User: Which surface does this nanobody cover on its target, the flagellar export chaperone FliS from Rickettsiales?

Target: MNPLEKYKSTTAYTSSTQNQLIFIFDEILKLLYSAKKAMNEKNQESKFRILSRIIEVLYTLKMGVNQDFNQSSNQTIDIFYGATIYKLENINIKGEDPEELKPIIDAISEIRQALIKEVA

Starting nanobody: QVQLQESGGGLVQAGGSLRLSCAASGSIPGISVMTWYRQAPGKQREWVATMLRNGYIFYASSVEGRFTLSRDNAKNTVYLQMNSLKPEDTAVYYCNLLTYLNDYWGQGTQVTVSS

Computed backbone of the complex, before any changes:
């Protein structure tokens, strides 16, 4: 079972959930760099497919925000997912500069590092 | 699991029209990214058009102005209206559904445009 399927089946926030999120964020980062490459190459089809994949993953993570999280943690990550989706949708529709992805890459990287420290 | 079924292909004369349908069934997570591709014999698969999750649509330059994507959310079906068809549009047309997990493909529907 891949990490996103495991995440969807989990009903409570646990250290296993944190490990699944770390893996999913690593995959999102790989996709973001691939999208940056597609935009550099002006490959519109690849851009649409890759960014859309990231957006669908983020929607799934957002739907899976577990209510057993303390309330402020759930609000913070939910707002982050929504804001990131909004930015990516705009880039997917009208973005031409691959550097528009850098703030998103940086934000995902920071959260991933925070999750790693928390598990460690 | 999602299953896709294309329909609406057939034989049509040049200048004619066809409407292809792609119906999604199974455990459908709601509206996702739907793409049409086509493949003529001996050629590589060609991107035709994509409808994003938010309904925004992009077309390949070879079909822009002639083909129109639309969606019926109640039926989980995407339509490709093909007008002003040319012999070079002859191909098997495939629909693709992109989810967070997988790409799903239909079996394809043949479109043949005679001169």
């Amino acid at each position: 079972m891949n990490p996103l399927e495991k995440y969807k089946s989990t009903t409570a926030y646990t250290s296993s959930t944190q490990n699944q999120l770390i893996f999913i964020f690593d995959e999102i980062l790989k996709l973001l760099y691939s999208a940056k490459k597609a935009m550099n190459e002006k490959n519109q089809e690849s851009k649409f497919r890759i960014l859309s994949r990231i957006i669908e993953v983020l929607y799934t993570l957002k739907m899976g925000v577990n209510q057993d999280f303390n309330q402020s943690s759930n609000q913070t990550i939910d707002i982050f997912y929504g804001a990131t989706i909004y930015k990516l949708e705009n880039i997917n529709i009208k973005g031409e500069d691959p550097e528009e992805l850098k703030p998103i890459i940086d934000a995902i990287s920071e959260i991933r590092q925070a999750l790693i420290k928390e598990v460690a | 699991q999602v299953q896709l079924q294309e329909s609406g292909g057939g034989l049509v004369q040049a200048g004619g029209s066809l409407r292809l349908s792609c119906a999604a069934s199974g455990s459908i997570p709601g509206i996702s990214v739907m793409t049409w591709y086509r493949q003529a014999p001996g050629k590589q698969r060609e991107w035709v058009a994509t409808m994003l999750r938010n309904g925004y649509i992009f077309y390949a330059s070879s079909v822009e102005g002639r083909f129109t994507l639309s969606r019926d959310n109640a039926k989980n079906t995407v339509y490709l209206q093909m007008n002003s068809l040319k012999p070079e549009d002859t191909a098997v047309y495939y629909c693709n559904l992109l989810t967070y997990l997988n790409d799903y493909w239909g079996q394809g529907t043949q479109v043949t445009v005679s001169s």

Model: It covers a largely helical face that mixes charged and hydrophobic patches. With each chain numbered sequentially, not by an antibody scheme, the target offers the charges of E45, R49, R53 and E56 around a small S52. Target F48 and I93 form one hydrophobic patch, which meets CDR2, while L4 and V57 form another, which meets CDR3. Both chains have an R53, so their owners matter. Every structure and outcome here is computed, and none rests on a binding experiment.

User: What happens with N54D in CDR2 and L101T in CDR3?

Model: This mutant is a poorer predicted binder, so the starting design remains the baseline. Binder N54 only grazes target E89 and I93, while L101 rests against target E5 and hydrogen bonds to target R53 through its backbone. The mutant has no reliable pose. Aspartate may repel E89, or threonine may pack less well, but the effects cannot be separated.

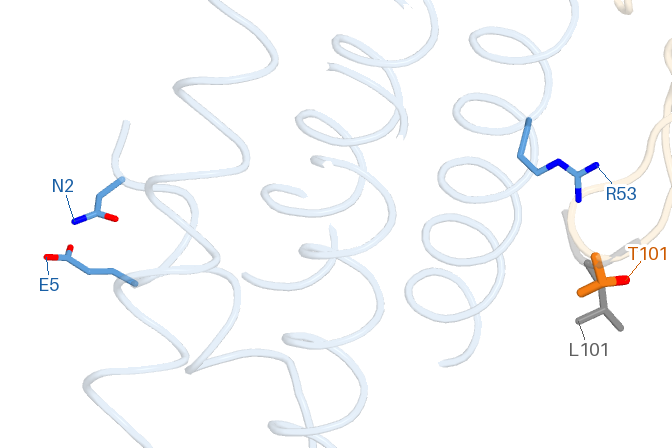
L101T beside target N2, E5 and R53, with the old side chain gray, the new one orange and target residues blue. Throughout, dashed lines are the polar contacts of just the one model drawn; the text follows the consensus of the predictions, so the two can differ.

User: And I57T in CDR2 with L98M in CDR3?

Model: The pair gives a better predicted binder and becomes the baseline. Binder position 57 makes no lasting target contact with either residue. M98 lies against target R49, S52 and R53, just as leucine does. Flexible methionine may fit better along the arginines' hydrocarbon stems, though the unchanged contacts do not explain the gain.

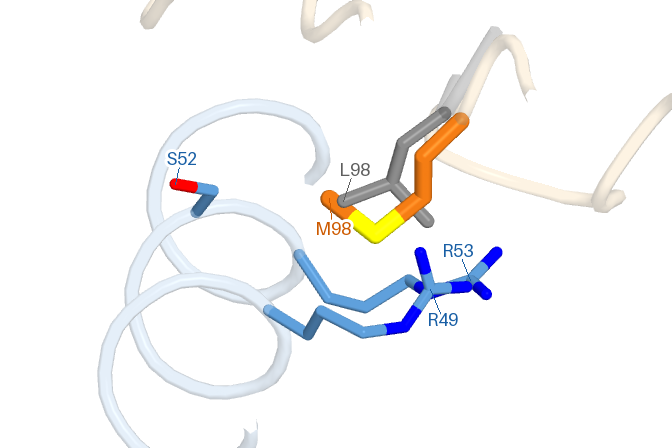
L98M with target R49, S52 and R53.

User: How about L52V in CDR2 and N102E in CDR3?

Model: It is a comparable predicted binder, and the baseline stays. Binder L52 packs against target N92, whereas the shorter valine only brushes N92 and S52. Binder position 102 hardly reaches target R53 either way, so the added negative charge finds no salt bridge.

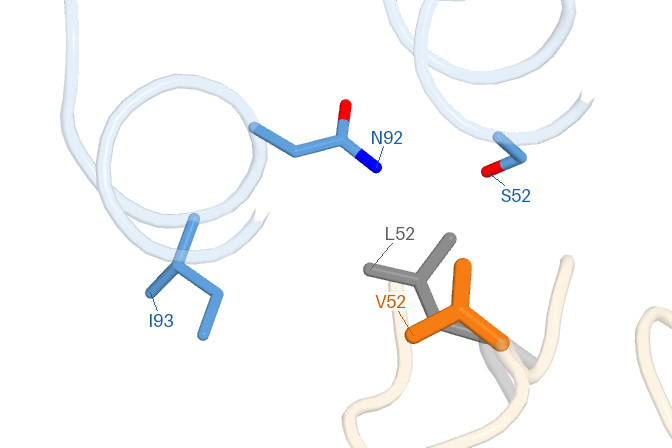
L52V near target S52, N92 and I93.

User: What do L52I and R53Y, both in CDR2, do?

Model: They make a far poorer predicted binder and are dropped. In the baseline, binder R53 forms a salt bridge with target E56 and leans on Y59, while binder L52 meets target N92. The mutant cannot be placed with confidence. Tyrosine has no positive charge to offer E56, a plausible cause, although isoleucine may contribute.

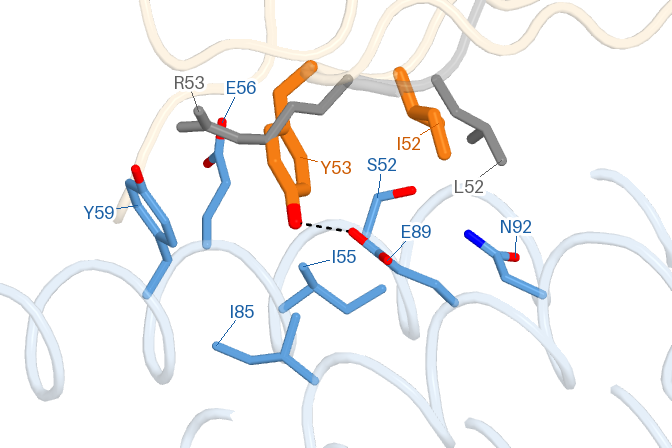
R53Y and L52I among target residues including E56, Y59 and N92.

User: What about N54L in CDR2 with D103P in CDR3?

Model: This is a much poorer predicted binder, so neither swap is kept. Binder D103 bridges to both target R49 and R53, whereas N54 has only glancing contacts. No dependable pose emerges. Proline removes the charge and constrains the backbone, which could unsettle CDR3, but its effect is not isolated from leucine's.

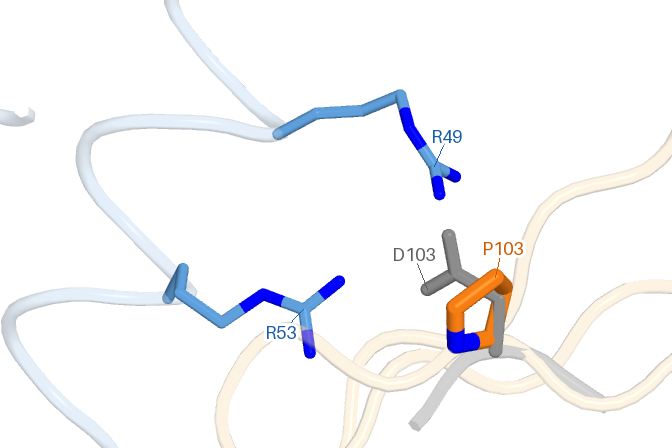
D103P laid onto the earlier design's pose, beside target R49 and R53.

User: Suppose the swaps are F58I in CDR2 and N102Y in CDR3?

Model: The mutant is neither a better nor a poorer predicted binder, leaving the baseline in place. Binder F58 covers target F48 and I93, while isoleucine keeps only F48, and Y102 merely skims target E5 and R53. Elsewhere, binder V33 gains packing against target E56 and binder N96 loses its hydrogen bond to target R49. These changes may offset one another.

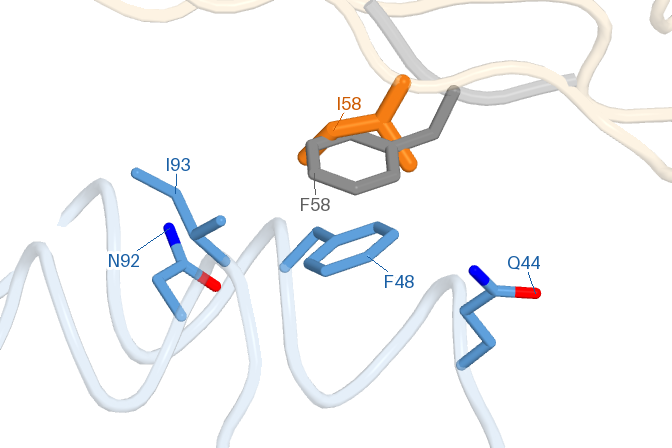
F58I with target Q44, F48, N92 and I93.

User: How do R53V and Y56M in CDR2 fare?

Model: A far poorer predicted binder results, and the baseline holds. Before the swaps, binder R53 pairs with target E56 and binder Y56 sits on target I93; afterwards the pose is uncertain. Valine has neither arginine's reach nor its charge, which again suggests that the salt bridge matters, without clearing methionine.

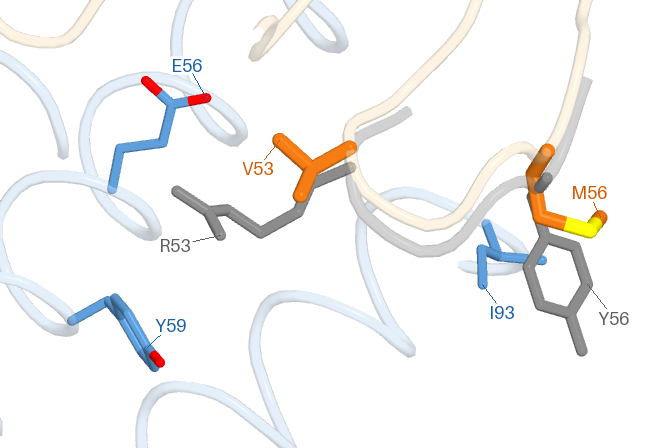
R53V and Y56M with target E56, Y59 and I93.

User: And L52N with N54T, in the same loop?

Model: As a predicted binder it is about level with the baseline, which stays. Binder N52 gives up leucine's packing against target N92 and finds no steady partner, while T54 just grazes target E89. Leucine's contact therefore seems to contribute little.

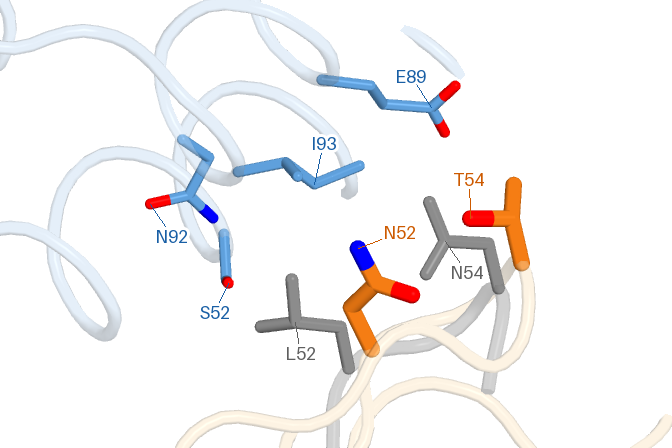
L52N and N54T near target S52, E89, N92 and I93.

User: What comes of R53Y in CDR2 with M98H in CDR3?

Model: That mutant is a much poorer predicted binder and is set aside. The swaps replace both the arginine that pairs with target E56 and the methionine lying across target R49, S52 and R53. A rigid, more polar histidine may suit that surface badly, but with no trustworthy pose, either swap could be responsible.

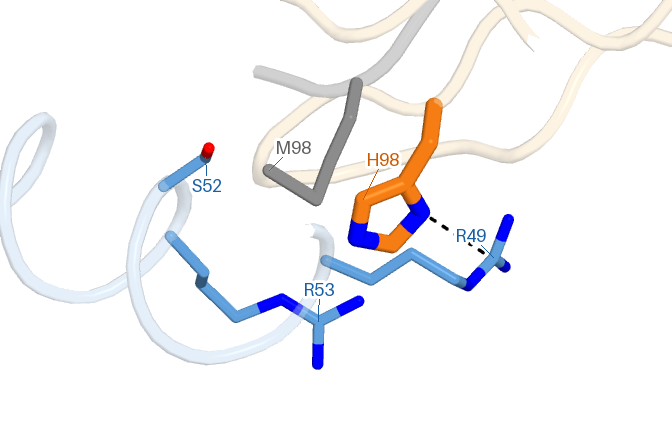
M98H beside target R49, S52 and R53.

User: What if L52M in CDR2 accompanies D103P?

Model: The outcome is a far poorer predicted binder, and the baseline is unchanged. The old residues pack against target N92 and bridge to target R49 and R53, respectively; the new contacts cannot be assigned reliably. D103P now accompanies a large loss with different partners, so it is the likelier cause, whether through charge or loop shape.

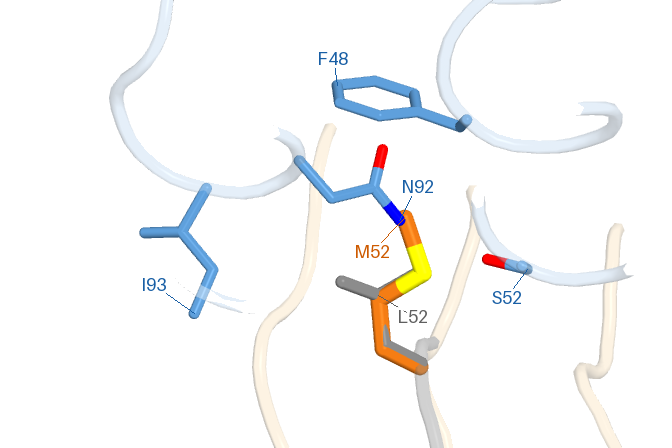
L52M laid onto the earlier design's pose, near target F48, S52, N92 and I93.

User: How about V33T in CDR1 and Y56K in CDR2?

Model: Together they make a far better predicted binder, the new baseline. Threonine is about valine's size, and binder T33 keeps the packing against target S52 while adding a hydrogen bond to it. K56 rests on target I93, as tyrosine does. Binder T50 also gains packing against target F48, while binder Y37 and N96 lose hydrogen bonds to target R49. Giving the serine a polar partner may help, but neither swap can take the credit alone.

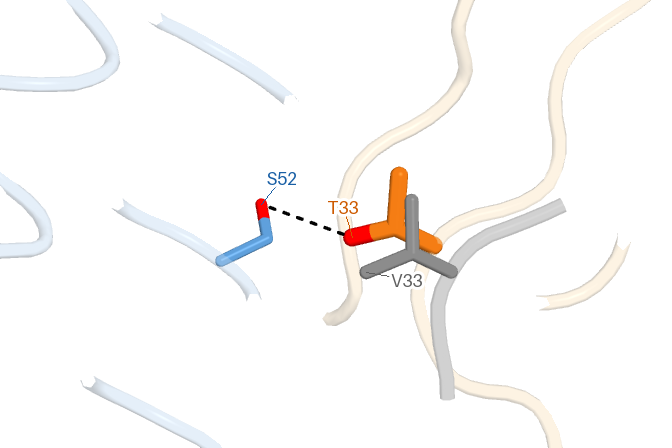
V33T next to target S52.

User: What follows from L52F and F58G in CDR2?

Model: This is a better predicted binder, and both swaps join the baseline. Binder L52 touches target F48 and N92, whereas F52 spreads across I55, E89, N92 and I93. G58 gives up the old ring's packing on target F48 and I93, retaining only a faint touch on I93. Binder T33 trades target S52 for hydrogen bonds to E56. In the framework, binder R45 gains a salt bridge to target E45 as Y37 loses its hydrogen bond there. Removing one ring may make room for the other, so the swaps could depend on each other.

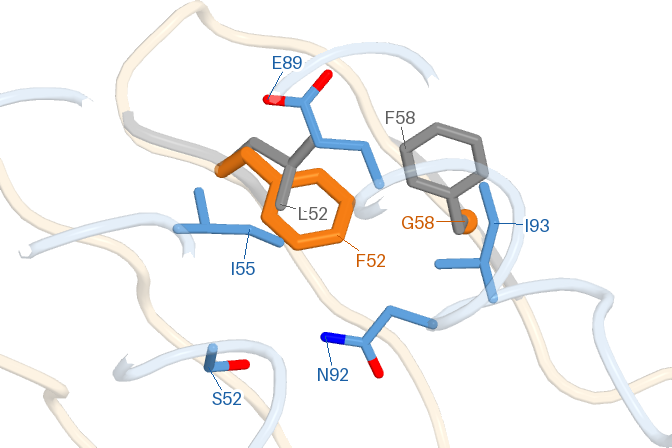
L52F and F58G, with the old binder laid onto the new pose, beside target S52, I55, E89, N92 and I93.

User: And G58T in CDR2 with T99S in CDR3?

Model: The mutant is a poorer predicted binder and is not kept. Binder T58 reaches target F48, while position 99 stays in marginal contact with target R53 and E56. The pose shifts: binder T33, W47 and F52 gain packing, but Y37 loses its packing and R45 its salt bridge on target E45, and W47 leaves target I93. The rearrangement appears to cost more than it returns.

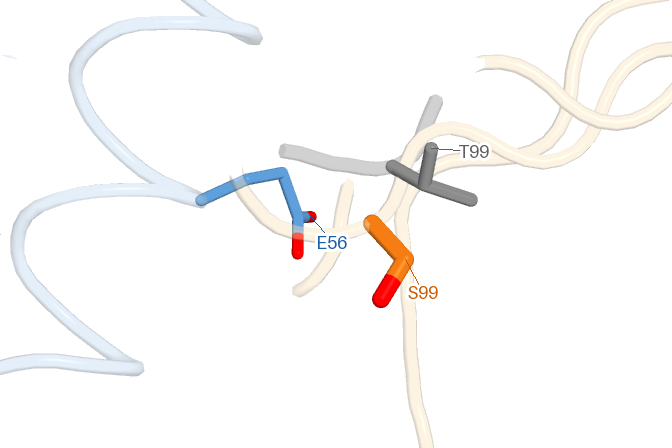
T99S near target E56.

User: What about R53Y with G58D, both in CDR2?

Model: They yield a far poorer predicted binder, so the baseline stands. There is no convincing pose. Tyrosine cannot reproduce binder R53's salt bridge to target E56, and aspartate would put a charge near hydrophobic target I93, which glycine scarcely touches. Both may hurt.

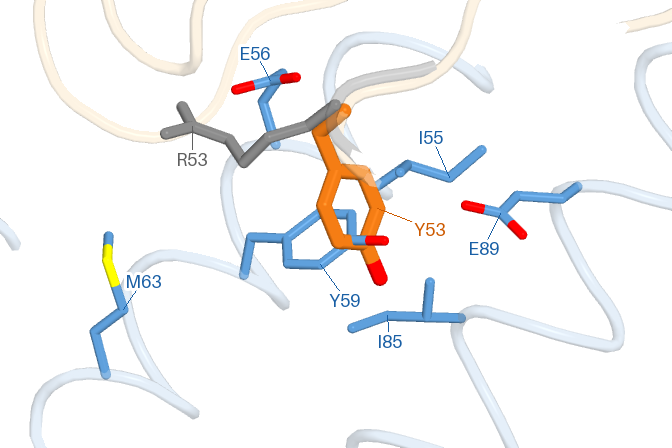
R53Y laid onto the earlier design's pose, among target residues including E56, Y59 and M63.

User: How do S32I in CDR1 and Y100W in CDR3 turn out?

Model: This pair is a much poorer predicted binder and is discarded. Binder Y100 packs against target L4, E5, E56 and V57 and hydrogen bonds to E5. Tryptophan keeps E56 and V57 and adds T60, but lets go of L4 and E5. Binder I32 loses serine's light touch on target E56. Despite new packing around target F48 and I93, binder T33 loses its backbone hydrogen bond to E56, F52 leaves target N92, and W105 leaves target E45. Releasing the target's N-terminal helix may be part of the cost.

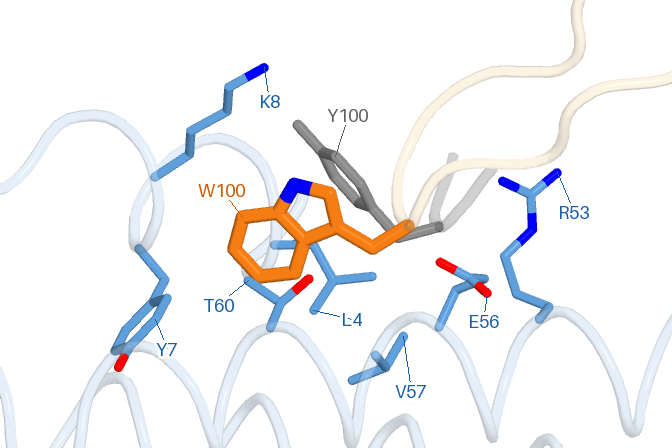
Y100W among target residues including L4, E56, V57 and T60.

User: What happens with M98Q and D103Q in CDR3?

Model: A far poorer predicted binder comes out, and the baseline is retained. Binder M98 packs along target R49, S52 and R53, and D103 now bridges to R49 alone. The mutant's placement is unresolved. Glutamine makes position 98 more polar and neutralizes position 103, which may loosen the hold on the target's arginines.

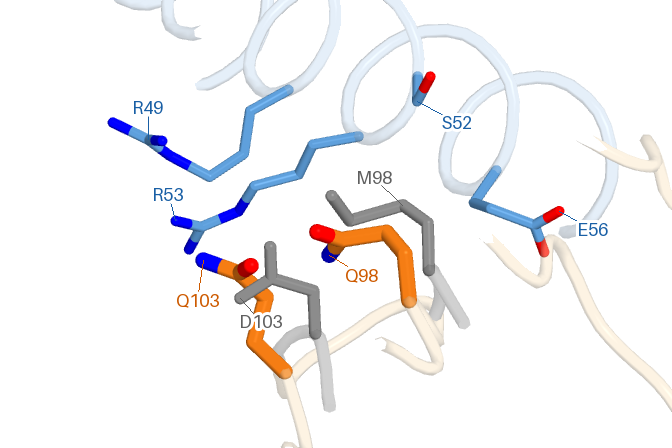
M98Q and D103Q with target R49, S52, R53 and E56.

User: And M98Q with Y100F, also in CDR3?

Model: It too is a far poorer predicted binder and is not carried forward. Binder Q98 keeps target S52 and R53 but exchanges R49 for E56. F100, lacking the hydroxyl, loses the hydrogen bond to target E5 and packs only against V57 and T60. Binder R45 also comes close to the like-charged target R49, and binder W105 leaves target E45. Both replacements for Y100 release L4 and E5, suggesting a role for tyrosine, though neither occurs alone.

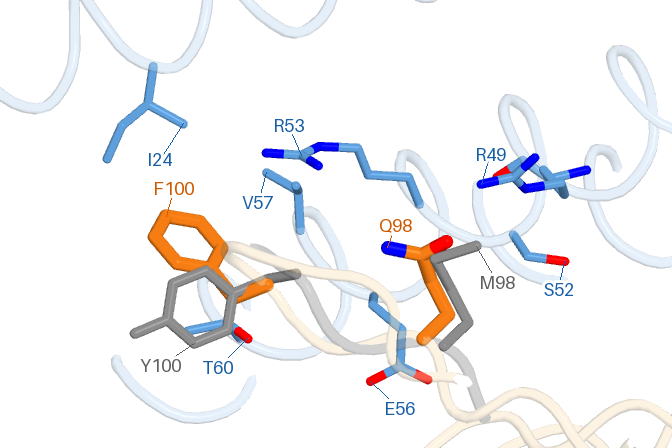
Y100F and M98Q among target residues including R49, E56, V57 and T60.

User: Which design is best overall?

Model: The baseline carrying V33T, L52F, Y56K, I57T, F58G and L98M is best. It is a far better predicted binder than the start, with a confidently modelled interface.

Final nanobody: QVQLQESGGGLVQAGGSLRLSCAASGSIPGISTMTWYRQAPGKQREWVATMFRNGKTGYASSVEGRFTLSRDNAKNTVYLQMNSLKPEDTAVYYCNLMTYLNDYWGQGTQVTVSS

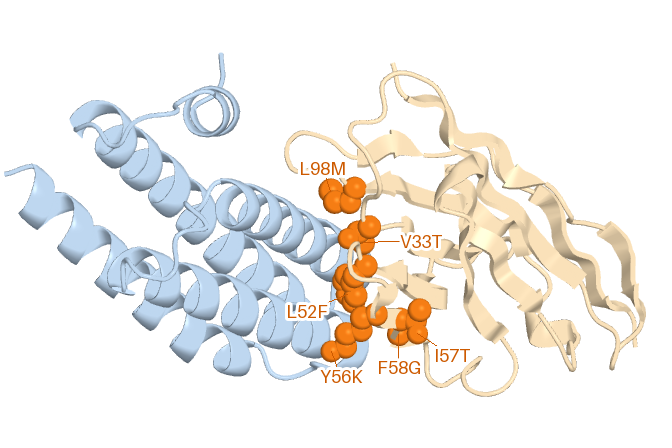
The whole final complex, with the target pale blue, the binder pale orange and side chains that differ from the start as orange spheres.

User: What does this target want from a binder?

Model: The predictions favor complementary charges: binder R53 against target E56, D103 against target R49, and framework R45 against target E45. For packing, they favor flexible, hydrophobic M98 along the target's arginines, Y100 reaching target L4 and E5, and aromatic F52 by target I55 and I93, paired with glycine at 58. Binder Y37, W47 and W105 add framework packing. Polar partners complete the fit, with hydrogen bonds from binder T33 to target E56, N54 to target Y59 and E89, and K56 to target N90.

Because the swaps come in pairs, individual preferences remain inferences. Binder position 102 appears tolerant. The predictions argue against removing the charge at binder 53 or 103, putting histidine or glutamine at 98, exchanging Y100 for phenylalanine or tryptophan, and placing threonine or aspartate at 58 once F52 is present.